# Fitting a nanobody to an acidic surface of acyl carrier protein

The site on the acyl carrier protein of Catenibacillus scindens posed a mixed chemical problem. Exposed helical leucines and a methionine lay among aspartates and glutamates, so a binder had to cover greasy side chains without stranding the charges beside them.

Target sequence: MEFEKLKKIIADTLNTDGEAITMDTHLINDLGADSLDLLQISMAVEREFDIEIPEDQMDALCQVRGAVDYIRHIAGK

Starting nanobody: QVQLVESGGGLVQVGGSLRLSCVVSGSVSRILILGWYRQAPGKRREMVADIFGYSVTNYAGSVKGRFTISRDNAKKTSYLQMNNVKPEDTGVYYCRLLNRNDYWGQGTQVTVSS

Computed backbone of the complex, before any changes:
Amino acid sequence: MEFEKLKKIIADTLNTDGEAITMDTHLINDLGADSLDLLQISMAVEREFDIEIPEDQMDALCQVRGAVDYIRHIAGK
Amino acid sequence: QVQLVESGGGLVQVGGSLRLSCVVSGSVSRILILGWYRQAPGKRREMVADIFGYSVTNYAGSVKGRFTISRDNAKKTSYLQMNNVKPEDTGVYYCRLLNRNDYWGQGTQVTVSS
């Protein structure tokens, strides 16, 4: 569930086909995201899951698995 | 409220090194993007380097391998280490902090002399 929502956020933000996105996708290396893209994705994630991502956890968003793992840890309350 | 104060600019010889600092002061909950831009006379302001989160760095192609951006999270300070500088690196260097808001410093002049 978290993966599918994240996949849609990434695809919408980067204007790309979400079907190629996997748990092992890297937003920069595989999809070409820049820092502003990552900011937009982080804000969409916070809105979708009603969370605030701490500054020291933002790096985890660069990989889909890292983002999914973090979202599951926090939003699973 | 939030202020960005650049320092470390000045005159540097071609091939030399210079380190710029940007201190973030005031109440800021998160720093999502901390970066450096520059503007040469008659040109548009361009991105030089930035950091997303703590360690995700990006560089302009013209400075890759010569410049290094870093941040000291305890001091809320960004550094731009400029090595092997070239005449085209001359310009005003601006610190930028981006979260929900967009903040800029006043800039510091870097002049590369031959």

Numbering runs sequentially along each chain, not by an antibody scheme. All structures and outcomes came from computational prediction, and none was measured in an assay.

In the starting model, binder L32, I33 and F52 covered the target's hydrophobic patch around L36, L38, L39 and M58. Binder R30 and R71 formed salt bridges with target E46 and E55, respectively, and binder D50 hydrogen-bonded to target S35. Each variant was compared with the parent sequence, meaning the best design up to that point.

## Y54L, S55Y and N58Q

With Y54L, S55Y and N58Q in CDR2, predicted binding improved. Binder L54 still lay against target E55 and D56, but its backbone hydrogen bond moved from target D59 to E55. Binder Y55 traded the serine's hydrogen bonds to target D59 for packing against D56 and D59. The longer binder Q58 hydrogen-bonded to target S35, which asparagine had only grazed. The substitutions shared the credit, and this variant became the parent sequence.

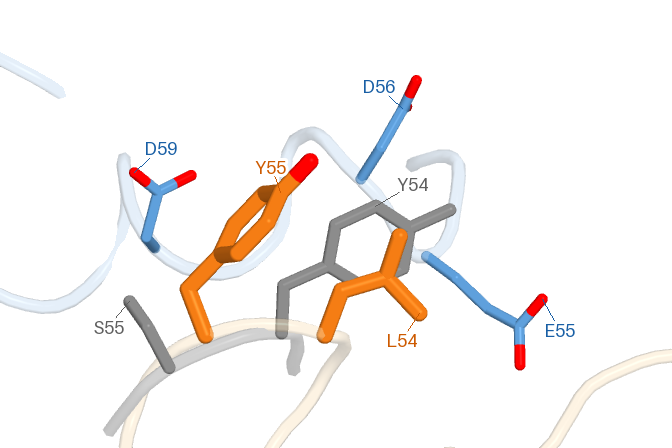
Y54L and S55Y beside target E55, D56 and D59, with old side chains in gray, new ones in orange and target residues in blue. Dashes in these pictures mark polar contacts in a single prediction; some don't hold up in repeat predictions, and the text doesn't count them.

## I31L and F52L

Introducing I31L and F52L sharply lowered predicted binding. In CDR1, binder L31 kept the backbone hydrogen bond to target E55. In CDR2, the phenylalanine had spanned target L38, L39 and M58, whereas leucine reached only L38. Binder I33 and L54 also lost packing. Poorer coverage of the hydrophobic patch was a plausible cause, although neither substitution was tested alone.

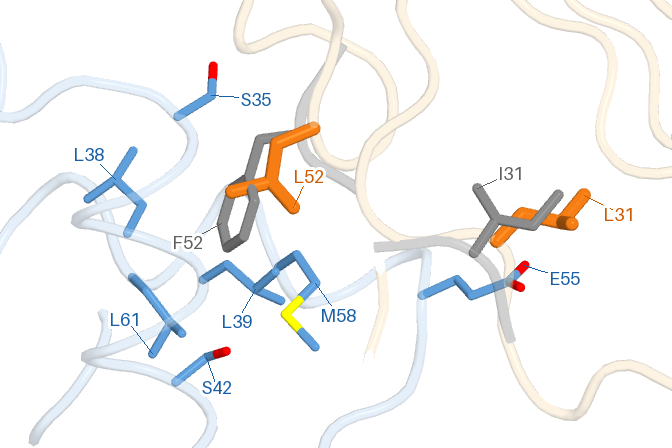
F52L and I31L with target L38, L39, E55, M58 and their neighbours.

## G53M and R96M

Relative to the parent sequence, predicted binding deteriorated severely with G53M and R96M. Binder G53 in CDR2 had just brushed target E55 and M58, and binder R96 in CDR3 had grazed target L36. The variant could not be placed reliably, so no new contacts could be read. Crowding at the former glycine and loss of a positive charge were both possible causes.

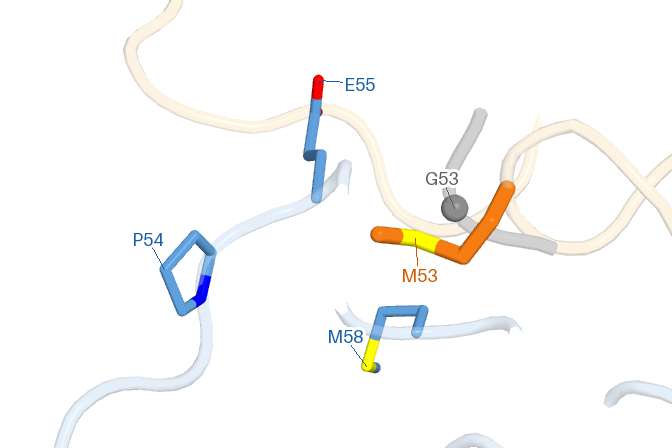
G53M near target P54, E55 and M58.

## I31A, L32M and F52I

Within the binder, I31A, L32M and F52I greatly decreased predicted affinity. Binder A31 retained the backbone bond to target E55, and binder M32 reached target M58 as well as L39. Binder I52, however, lay against target S35 and L38, giving up L39 and M58. Methionine apparently could not make up for the missing ring, though the combination left the cause uncertain.

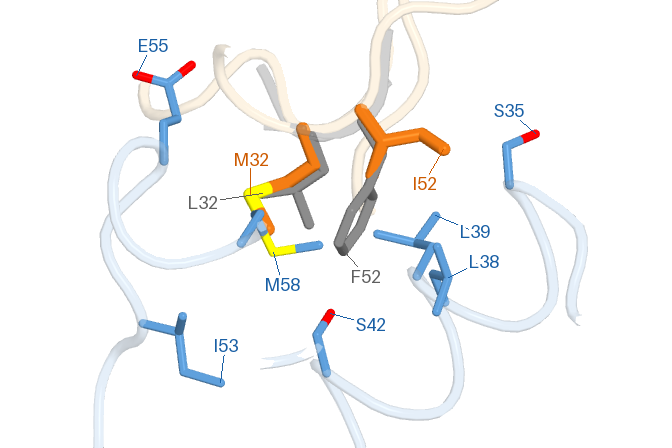
F52I and L32M among target S35, L38, L39, M58 and nearby residues.

## D50L

When D50L was introduced, the prediction was a large impairment of binding. The binder's CDR2 aspartate had hydrogen-bonded to target S35, and leucine could only rest against it. Binder Q58 gained a bond to that serine's backbone, while binder Y55 lost contact with target D56. This single substitution suggested that the serine needed a polar partner at binder position 50.

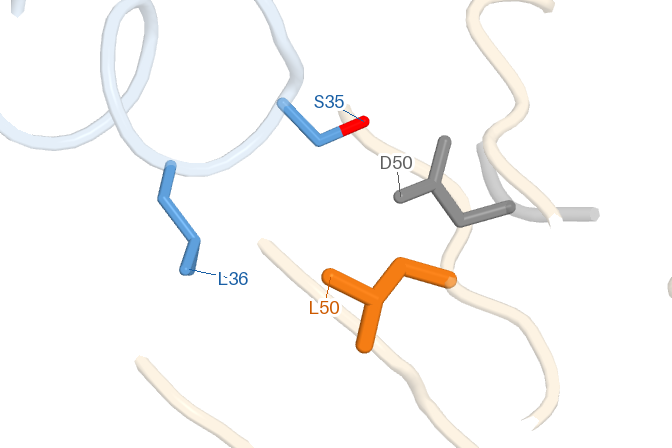
D50L beside target S35 and L36.

## R30T, F52A and L98I

With R30T, F52A and L98I, predicted binding weakened drastically. Binder R30 in CDR1 had paired with target E46 and hydrogen-bonded to the backbone of target I53. Binder F52 had covered the hydrophobic patch, and binder L98 in CDR3 had touched target L39. No dependable model of the complex emerged. Removing both the charge and the ring probably cost too much, but their shares could not be separated.

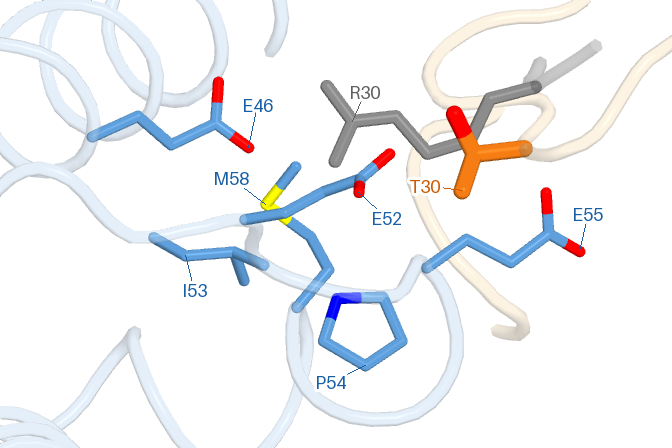
R30T near target E46, E52, I53, E55 and adjoining residues.

## V56S and L98V

Introducing V56S and L98V raised predicted binding. The CDR2 valine had packed against target D59 and C62, whereas serine hydrogen-bonded to D59 through both side chain and backbone. The backbones of binder L54 and Y55 also engaged that aspartate, and binder F52 reached target C62. Binder V98 largely withdrew from target L39. Better hydrogen bonding around the carboxylate seemed the likelier explanation, though it was not isolated. Both substitutions entered the parent sequence.

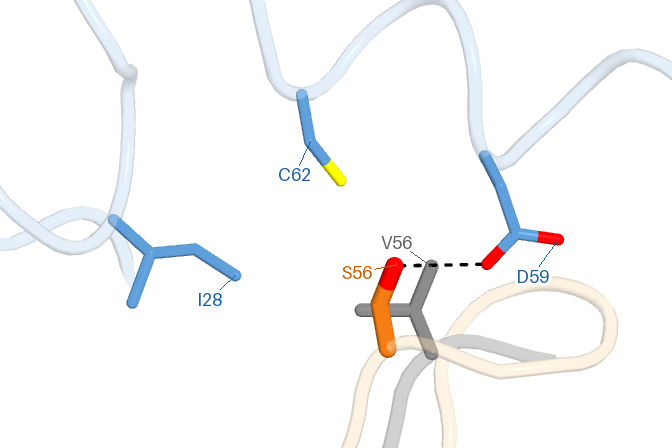
V56S with target I28, D59 and C62.

## L32F and Q58N

Compared with the new parent sequence, predicted binding remained about the same with L32F and Q58N. Binder F32 added target S42 to the leucine's contacts with L39 and M58. Binder N58 lost the glutamine's hydrogen bond to target S35 and its packing against I28 and D34, and binder I31 lost its backbone bond to target E55. Gains and losses may have cancelled, and neither substitution was kept.

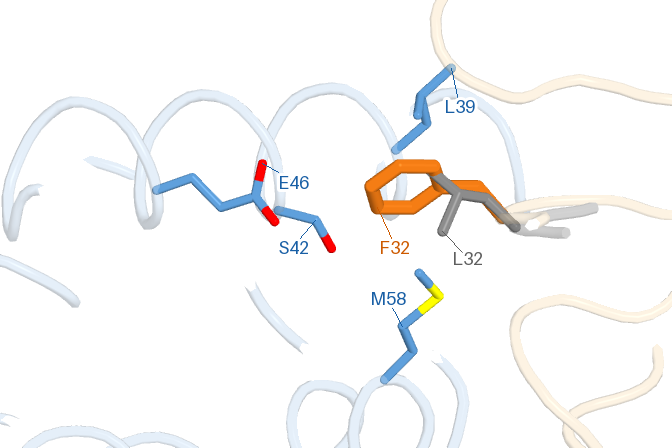
L32F alongside target L39, S42, E46 and M58.

## Y55Q

The binder's Y55Q substitution did not appreciably alter predicted affinity. Like tyrosine, glutamine packed against target D59 and hydrogen-bonded to it through the backbone, which suggested that the aromatic ring was dispensable. The parent sequence kept tyrosine.

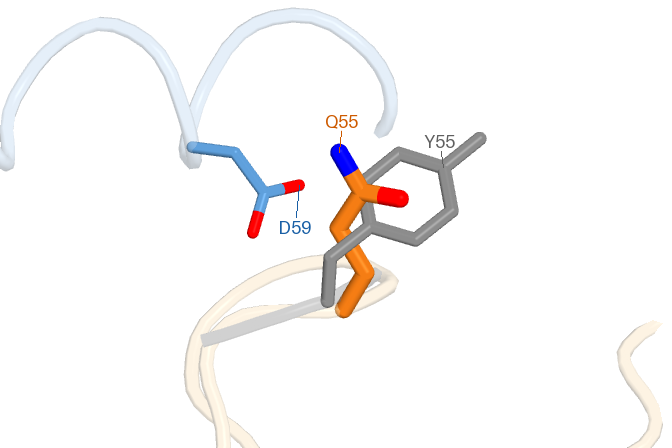
Y55Q next to target D59.

## R30S and Y55F

When R30S and Y55F were introduced, the predicted result was much weaker binding. Binder F55 preserved the tyrosine's contacts with target D59. Binder S30, in contrast, lost the salt bridges to target E46 and E52 and the bond to the I53 backbone, and merely grazed E55. Binder I31 lost its backbone bond too. The missing arginine was the likelier cause, even though binder R100 picked up a salt bridge to target E46.

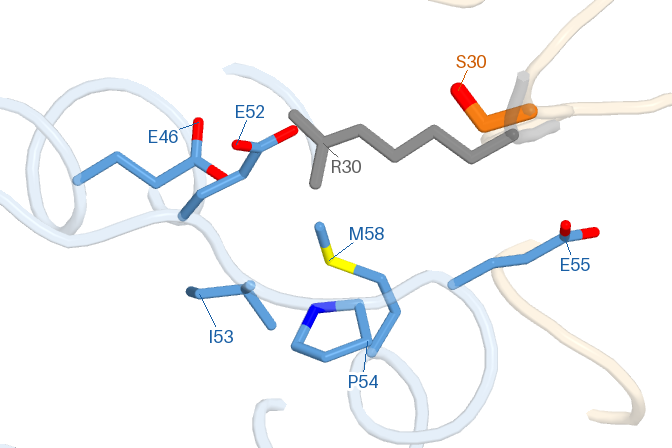
R30S near target E46, E52, I53, E55 and their surroundings.

## D50Q and L54R

With D50Q and L54R, predicted binding fell steeply. Binder D50 had bonded to target S35, and binder L54 had lain against target E55 and D56. Arginine might have been expected to suit those acids, but the variant had no trustworthy bound model, so neither substitution could be singled out.

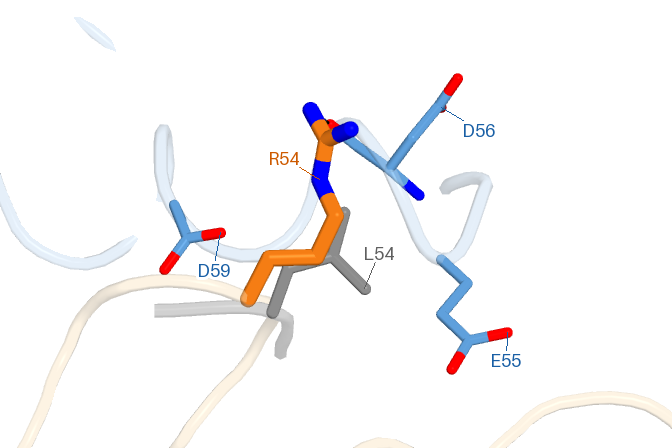
L54R by target E55, D56 and D59.

## R30V and D50Q

Introducing R30V and D50Q greatly lowered predicted binding. Valine could not reproduce the binder arginine's salt bridges to target E46 and E52, and the longer, neutral glutamine may have been a poor fit to target S35. Again the binder's placement was uncertain, so these explanations rested only on the parent's contacts.

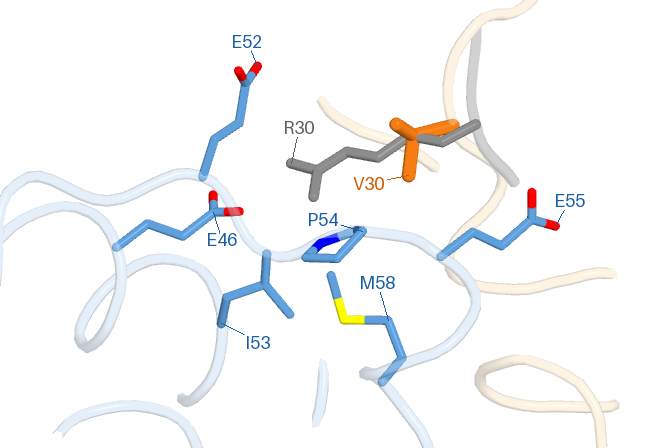
R30V in the vicinity of target E46, E52, I53 and E55.

## G53S and S56R

Against the parent sequence, predicted binding deteriorated markedly with G53S and S56R. Binder S53 gained a hydrogen bond to the backbone of target E55. Binder R56 replaced the serine's hydrogen bonds to target D59 with a salt bridge and packed against I28 and C62. Meanwhile, binder L54 lost its backbone bond to target D59, and binder F52 lost target C62. The added bulk at either position may have disturbed the fit of CDR2.

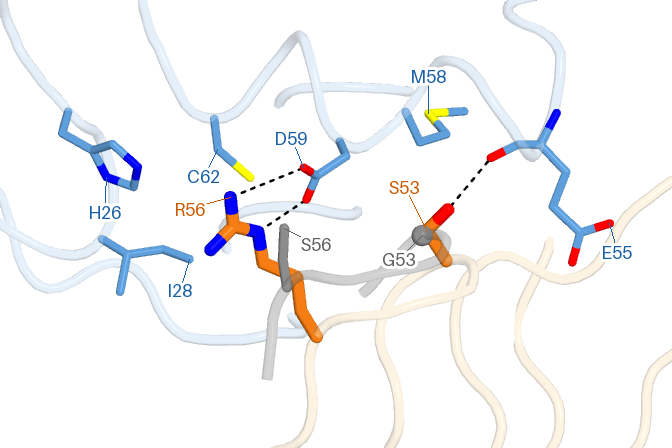
S56R and G53S with target I28, E55, D59, C62 and nearby residues.

## L54Y

Within the binder, L54Y left predicted affinity essentially unchanged. The restored tyrosine packed against target E55 and D56 and kept the backbone bond to D59, just as leucine had. In this background either side chain seemed to serve, and leucine was retained.

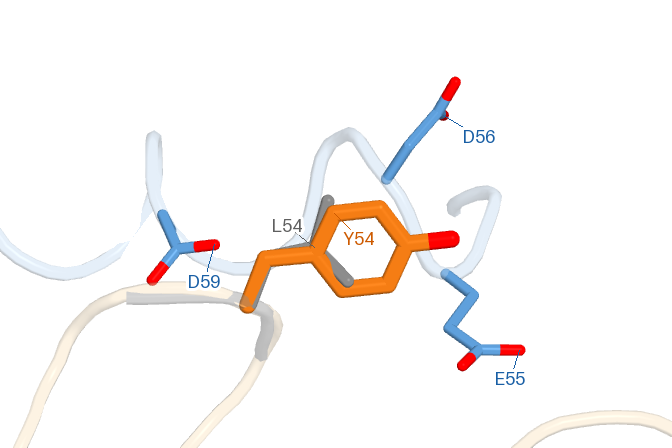
L54Y against target E55, D56 and D59.

## L32I

When L32I was introduced, the prediction was improved binding. The CDR1 isoleucine covered target L39 and M58 as leucine had, and binder L54 lost its packing against target E55. These contacts did not explain the gain, although a subtler difference in fit was possible. This variant became the parent sequence.

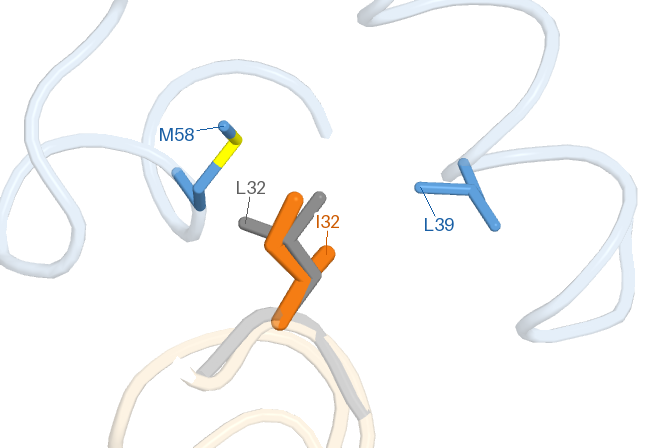
L32I with target L39 and M58.

## R30L

With R30L, predicted binding weakened. The binder's leucine packed against target E55 but gave up the salt bridge to E46, the contact with E52 and the hydrogen bond to the I53 backbone. Made alone, this substitution supported the inference that the acidic edge of the site favored a long, positively charged donor.

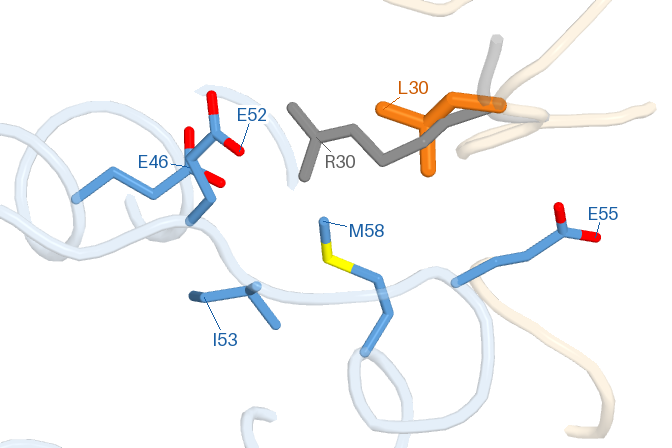
R30L among target E46, E52, I53, E55 and M58.

## D50Y

Introducing D50Y lowered predicted binding by a wide margin. The binder's tyrosine packed against target S35 and L38 without hydrogen-bonding to the serine. Binder I33 lost target L36 and L39, and binder Q58 lost target I28, despite some new packing elsewhere. As with leucine at this position, extra surface apparently did not replace the polar contact.

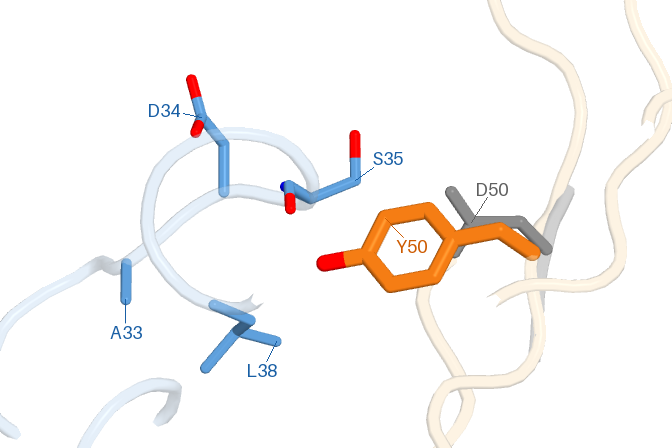
D50Y beside target A33, D34, S35 and L38.

## I31V and F52W

Relative to the parent sequence, predicted binding declined with I31V and F52W. Binder V31 kept the backbone bond to target E55. Binder W52 retained target L38 and M58, added L39 and S42, and hydrogen-bonded to the M58 backbone, but lost C62. Binder I33 also lost target L36 and L39. The larger ring may have displaced that isoleucine, although the valine's contribution was not separated.

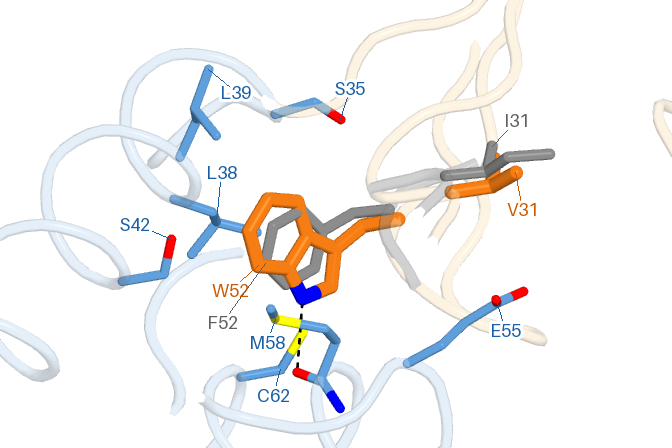
F52W and I31V with target L38, L39, S42, E55, M58, C62 and S35.

## The resulting design

The best design overall was the L32I variant, which carried L32I, Y54L, S55Y, V56S, N58Q and L98V relative to the start. Its interface was modelled with confidence, and it was predicted to bind far better than the starting nanobody.

Final sequence: QVQLVESGGGLVQVGGSLRLSCVVSGSVSRIIILGWYRQAPGKRREMVADIFGLYSTQYAGSVKGRFTISRDNAKKTSYLQMNNVKPEDTGVYYCRLVNRNDYWGQGTQVTVSS

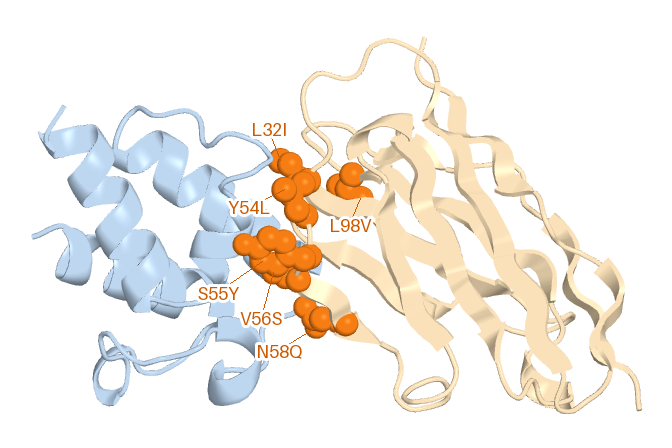
The final complex, with the target in pale blue, the binder in pale orange and side chains that differ from the start as orange spheres.

## What this target wants from a binder

The predictions favored a hydrophobic centre of binder I32, I33 and F52 over target L36, L38, L39, M58 and C62. Isoleucine outperformed leucine at binder position 32. Every variant that replaced F52 did worse, though each carried other substitutions too.

Around that centre, they favored specific polar partners: binder R30 for target E46 and the I53 backbone, and binder D50 for target S35, which binder Q58 also engaged. Target D59 was met by the backbone of binder residues 54 to 56 and a small hydroxyl side chain at 56. Target E55 was held by the binder I31 backbone and by framework R71, which was never varied. Binder positions 54 and 55 had some latitude, accepting leucine or tyrosine and tyrosine or glutamine, respectively.

The predictions argued against an uncharged residue at binder position 30, a large hydrophobic one at 50 and, more tentatively, any side chain in place of G53. Neither variant that added an arginine to CDR2 fared well, so the target's acidity alone was a poor reason to add positive charge.